The starting design is a 93-residue minibinder that sits with its second and third helices against an AlpA family phage regulatory protein from the Burkholderia cepacia complex. Every structure and binding outcome described here is a computed prediction, and none has been measured.

Target sequence: MSMEKPIPGGGFVSAKEAAALLRVSQPTLRNRARLDPAFPKPRKISPRKTVYLESEIASFLSNLPHGL

Starting design: SISFKDLKKRLKKLKGPDYEIDPKMSAMMFANHIVDFIENQDFEDSQDLNAAHDVFEALADNMGEGDELSEKDLKKADKALDIIEKALAKKNQ

Binder helix 2 lies along a target helix carrying Gln26, Pro27, Arg30 and Asn31, and also reaches the strand residues Lys49 and Thr50. Binder helix 3 meets the target's loop residues Pro47 and Arg48, along with Arg30, Arg34 and Lys44. Each mutant makes one substitution in the binder and is compared with the current lead, initially the starting design.

The first mutant changes asparagine 32 to alanine. In helix 2, Asn32 rests against the target's Pro27 and Arg30 and hydrogen bonds to the arginine. Checked in silico, it looks like a wash. Ala32 touches only Pro27, but the binder's Asp36 and Glu39 now form salt bridges with Arg30, which may make up for the lost bond.

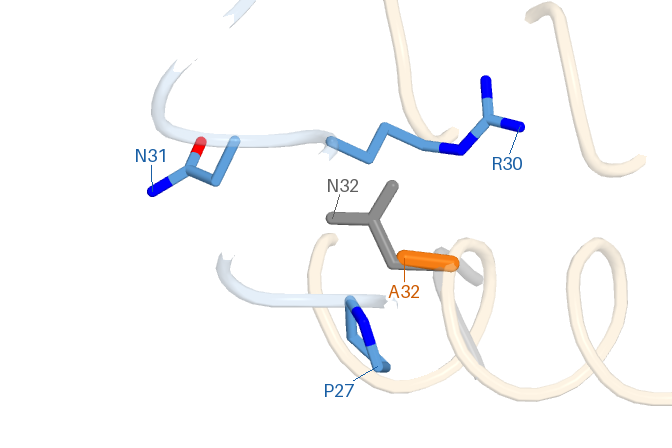
Asparagine 32 to alanine near Pro27, Arg30 and Asn31, with the old side chain in gray, the new one in orange and target residues in blue. Here and below, any dashes link polar atoms that lie close in one sampled model; only those that persist from model to model count as bonds in the text.

Next is asparagine 50 to aspartate, in helix 3. Asn50 contacts the target's Pro47 and Arg48, with a hydrogen bond to the latter. Set against the current lead, predicted affinity comes out even. Asp50 stays against Pro47 and forms a salt bridge with Arg48, apparently trading one polar interaction for another of similar worth.

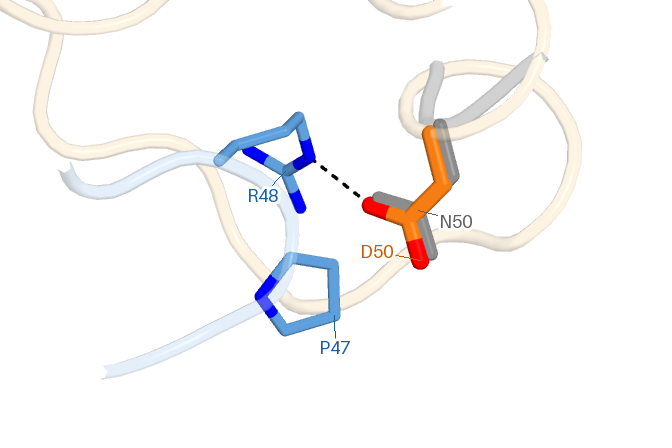
Asparagine 50 to aspartate, beside the target's Pro47 and Arg48.

Further along helix 3, glutamate 57 to serine replaces a side chain that forms salt bridges with the target's Arg30 and Lys44. As a result, modelled affinity holds. Ser57 only grazes Arg30, while the binder's Ile38 picks up contact with Arg48. Those salt bridges seem dispensable, perhaps because exposed ion pairs gain little over contact with water.

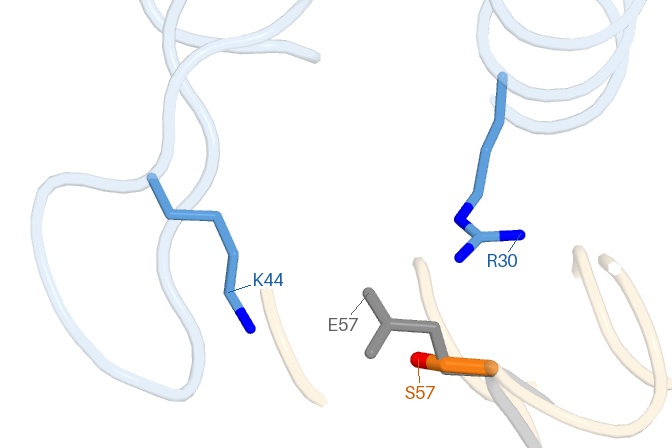
Glutamate 57 to serine, with the target's Arg30 and Lys44.

Alanine 60 to tyrosine enlarges a helix 3 residue whose backbone hydrogen bonds to the target's Arg34. In silico, it looks like neither an upgrade nor a downgrade. Tyr60 keeps that bond, lies against Arg30 and Arg34, and hydrogen bonds to Asn31 and the Arg30 backbone. Helix 2 gains some contacts but loses packing on Pro27, Asn31 and Lys49, so the changes may cancel.

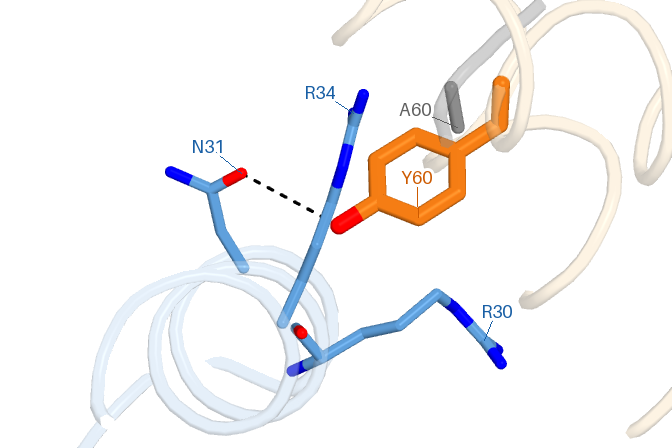
Alanine 60 to tyrosine, among the target's Arg30, Asn31 and Arg34.

Back in helix 2, asparagine 40 to proline replaces a residue that hydrogen bonds to the target's Gln26. Predicted affinity comes out far behind the current lead, and the mutant has no reliable binding pose. Proline cannot supply that side-chain bond, and its ring may also distort the helix.

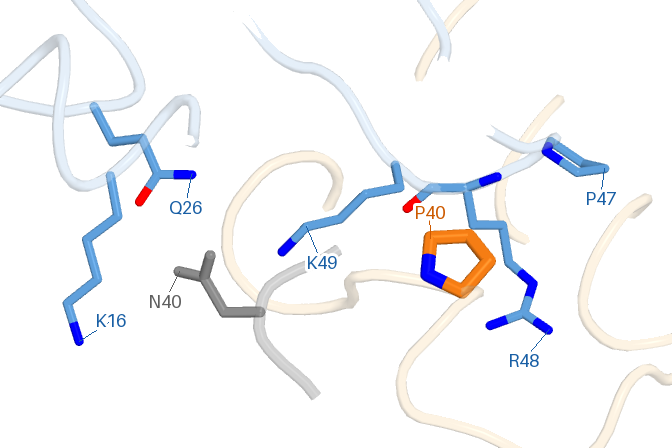
Asparagine 40 to proline, overlaid on the earlier design's pose near the target's Lys16, Gln26 and Arg48.

Next door is glutamate 39 to phenylalanine. Glu39 nestles against the target's Arg48 and Lys49 and hydrogen bonds to both the backbone and side chain of Thr50. With this substitution, computed affinity falls sharply, and no convincing complex emerges. A bulky, nonpolar ring cannot make those bonds and probably suits this positively charged patch poorly.

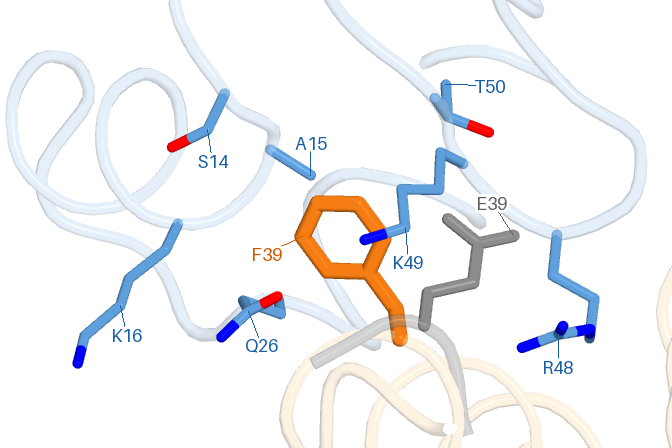
Glutamate 39 to phenylalanine, with target residues including Arg48, Lys49 and Thr50.

Glutamate 57 to lysine reverses the charge that pairs with the target's Arg30 and Lys44. Checked in silico, it looks like a downgrade, with the binder's placement left uncertain. Since serine is tolerated here, the likely problem is repulsion from the new positive charge, more than the missing salt bridges.

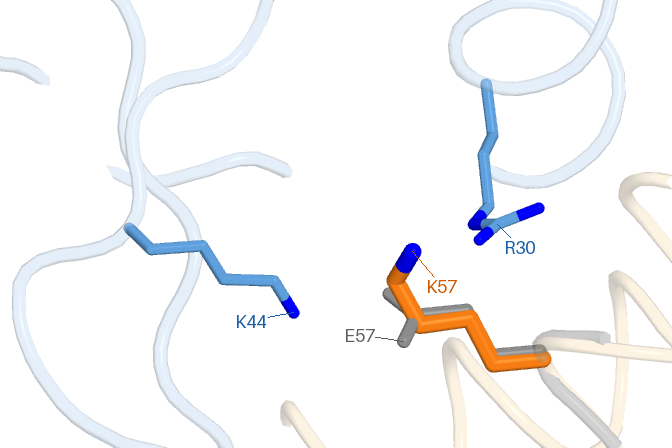
Glutamate 57 to lysine, facing the target's Arg30 and Lys44.

Asparagine 40 to arginine swaps the amide that bonds to the target's Gln26 for a long, charged side chain. The mutant's predicted affinity trails the current lead by a wide margin, and its pose is unreliable. Arginine can donate hydrogen bonds, but its reach and charge may be ill suited to this spot on a basic surface.

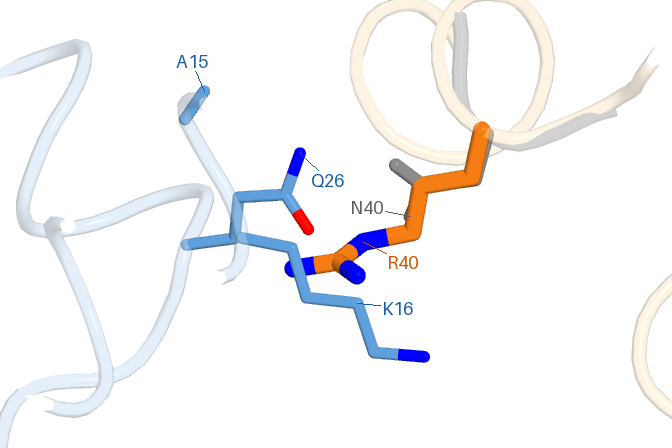
Asparagine 40 to arginine, overlaid on the earlier design's pose beside the target's Ala15, Lys16 and Gln26.

Asparagine 40 to threonine puts a small, branched, polar residue in place of that same partner for Gln26. Modelled affinity decreases, and no trustworthy pose is found. The hydroxyl may be too close to the backbone to stand in for the amide.

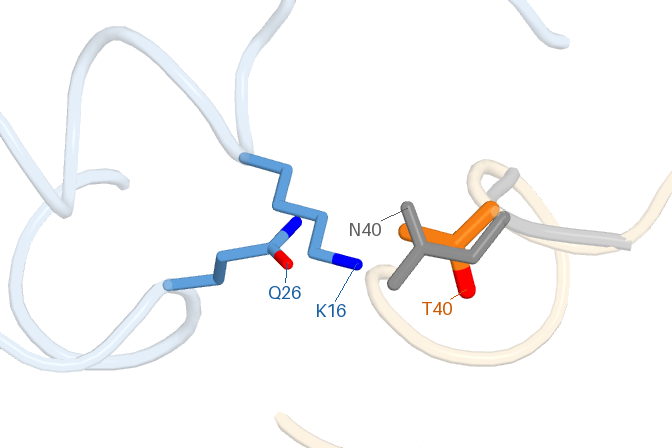
Asparagine 40 to threonine, near the target's Lys16 and Gln26.

Asparagine 40 to serine replaces the amide facing Gln26 with an unbranched hydroxyl side chain. In silico, this looks like a downgrade, again without a dependable pose. Threonine's branching is therefore unlikely to be the whole problem. The position seems to need asparagine's particular length and bonding geometry.

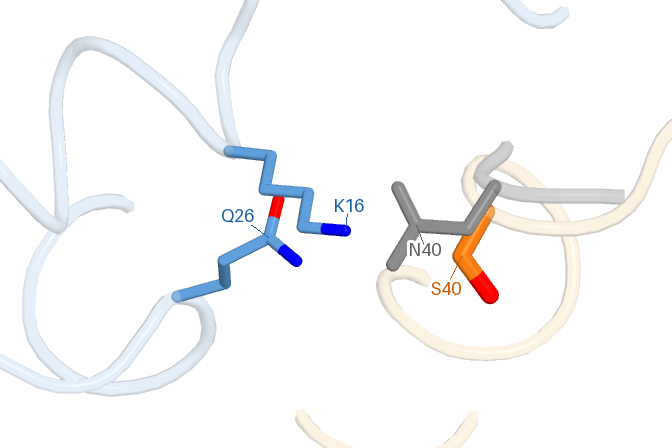
Asparagine 40 to serine, near the target's Lys16 and Gln26.

Asparagine 32 to aspartate keeps the shape of the residue touching the target's Pro27 and Arg30 but adds a negative charge. Predicted affinity comes out far behind the current lead, with no clear docking arrangement. An acid near arginine sounds attractive, and alanine shows that the amide is not essential. Partly burying a charge against Pro27, close to the binder's own Asp36, may be what costs so much.

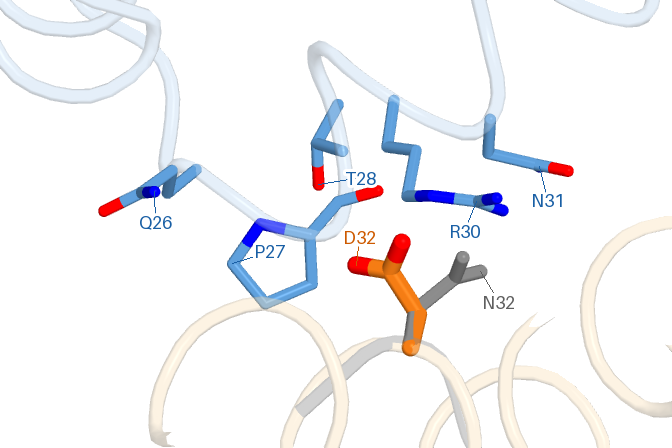
Asparagine 32 to aspartate, overlaid on the earlier design's pose near the target's Pro27, Arg30 and Asn31.

Asparagine 50 to tryptophan brings a large ring system to the position that touches the target's Pro47 and hydrogen bonds to Arg48. As a result, computed affinity drops, and the pose becomes doubtful. Given that aspartate is tolerated, this loop probably prefers a compact partner that can accept a hydrogen bond from the arginine.

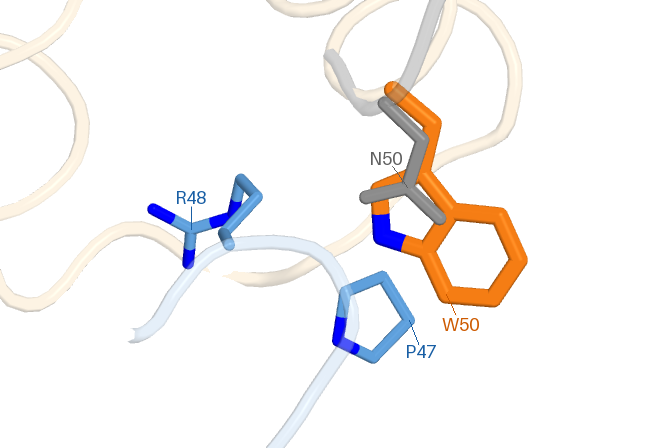
Asparagine 50 to tryptophan, beside the target's Pro47 and Arg48.

Asparagine 32 to phenylalanine exchanges the amide that contacts the target's Pro27 and bonds to Arg30 for an aromatic ring. Checked in silico, it looks like an upgrade, and this mutant becomes the current lead. Phe32 spreads across Pro27, Arg30 and Asn31, while the binder's Asp36 and Glu39 form salt bridges with Arg30. The alanine mutant gains those bridges too without improving, so the ring's broader packing is the likelier source of the benefit.

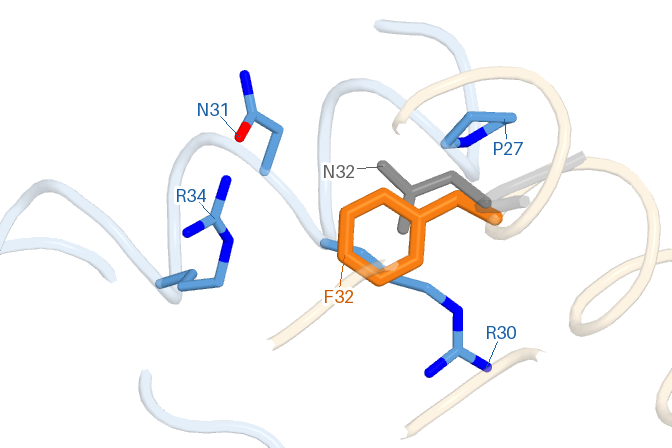
Asparagine 32 to phenylalanine, with the target's Pro27, Arg30, Asn31 and Arg34.

With Phe32 in place, aspartate 36 to asparagine neutralizes a helix 2 residue that lies against the target's Gln26 and Arg30 and forms a salt bridge with the arginine. Against the current lead, predicted affinity comes out far behind. Asn36 retains only the Gln26 contact. The binder's Val35 also loses Arg30, and Glu39 loses Lys49 and its bond to the Thr50 backbone. The charge at position 36 seems to help hold this whole region together.

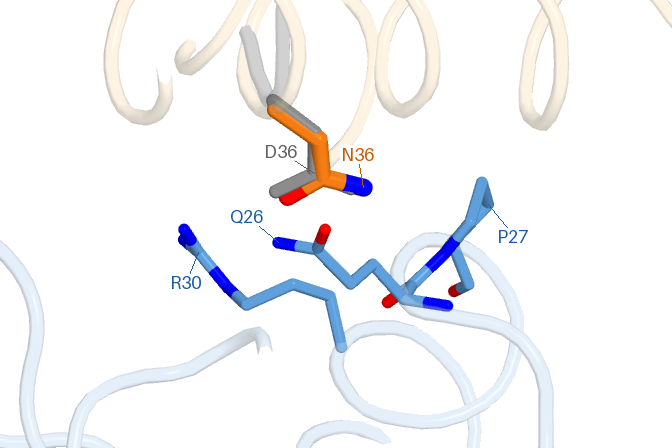
Aspartate 36 to asparagine, near the target's Gln26, Pro27 and Arg30.

Methionine 28 to valine shortens a helix 2 side chain that rests on the target's Asn31. Modelled affinity increases, and the mutant, carrying both Phe32 and Val28, becomes the current lead. Val28 touches Arg34 instead, and the binder's Met29 takes up contact with Asn31. Phe32 now reaches Arg34 as well, and the binder's Glu65 forms a salt bridge with it. The smaller side chain may let these neighbors settle around the arginine.

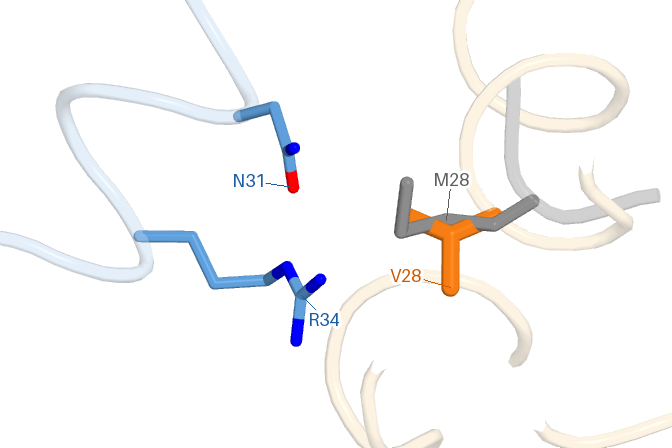
Methionine 28 to valine, beside the target's Asn31 and Arg34.

Glutamate 65 to aspartate trims that acidic residue, which sits in a binder loop. Besides pairing with the target's Arg34, Glu65 hydrogen bonds to Asn31 and touches Leu35. In silico, the substitution looks like a wash. Asp65 keeps only the salt bridge, suggesting that the other contacts add little.

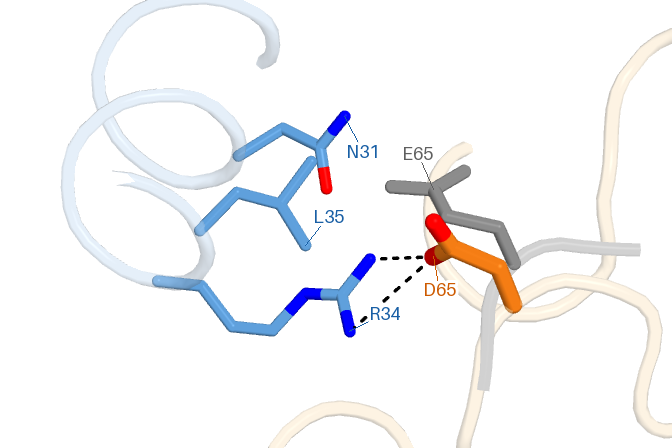
Glutamate 65 to aspartate, with the target's Asn31, Arg34 and Leu35.

Asparagine 40 to lysine places a flexible, positive side chain where the current lead still hydrogen bonds to the target's Gln26. Predicted affinity comes out far behind, and no credible pose remains. As with arginine, extra length and positive charge probably compound the loss of the amide.

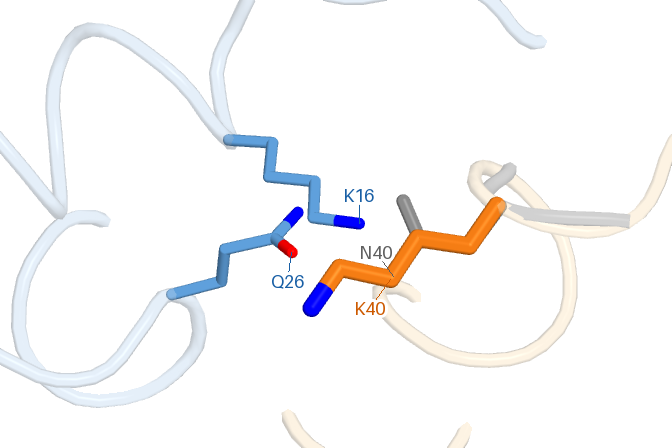
Asparagine 40 to lysine, overlaid on the earlier design's pose near the target's Lys16 and Gln26.

The best design overall combines asparagine 32 to phenylalanine with methionine 28 to valine. Its modelled interface is confident, and it is predicted to bind far better than the starting design.

Final design: SISFKDLKKRLKKLKGPDYEIDPKMSAVMFAFHIVDFIENQDFEDSQDLNAAHDVFEALADNMGEGDELSEKDLKKADKALDIIEKALAKKNQ

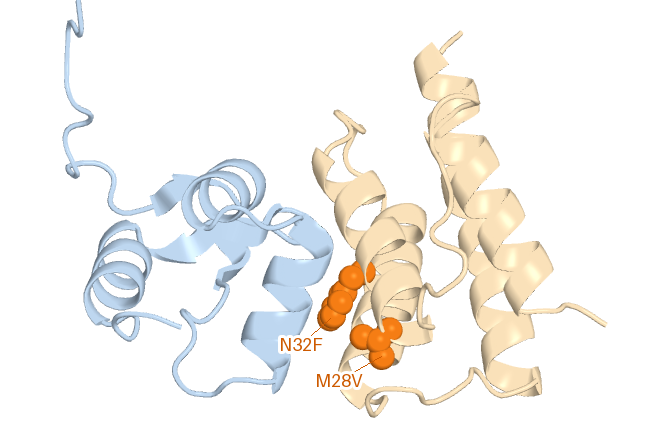
The whole final complex, with the target in pale blue, the binder in pale orange and the substituted Val28 and Phe32 side chains as orange spheres.

For this target, the predictions favor a binder whose helix 2 combines nonpolar packing with well-placed polar groups. Position 32 does best with an aromatic ring covering the target's Pro27, Arg30, Asn31 and Arg34, helped by a compact valine at 28. The predictions also favor keeping the binder's Asp36 for Arg30, Glu39 for Thr50 and its basic neighbors, and Asn40 for Gln26, where every replacement tried fares worse.

Elsewhere there is more freedom: the binder tolerates asparagine or aspartate at 50, glutamate or serine at 57, alanine or tyrosine at 60, and either acid at 65. The predictions argue against positive charge at 40 or 57, proline or short hydroxyl side chains at 40, bulky rings at 39 or 50, an acid at 32, and removing the charge at 36.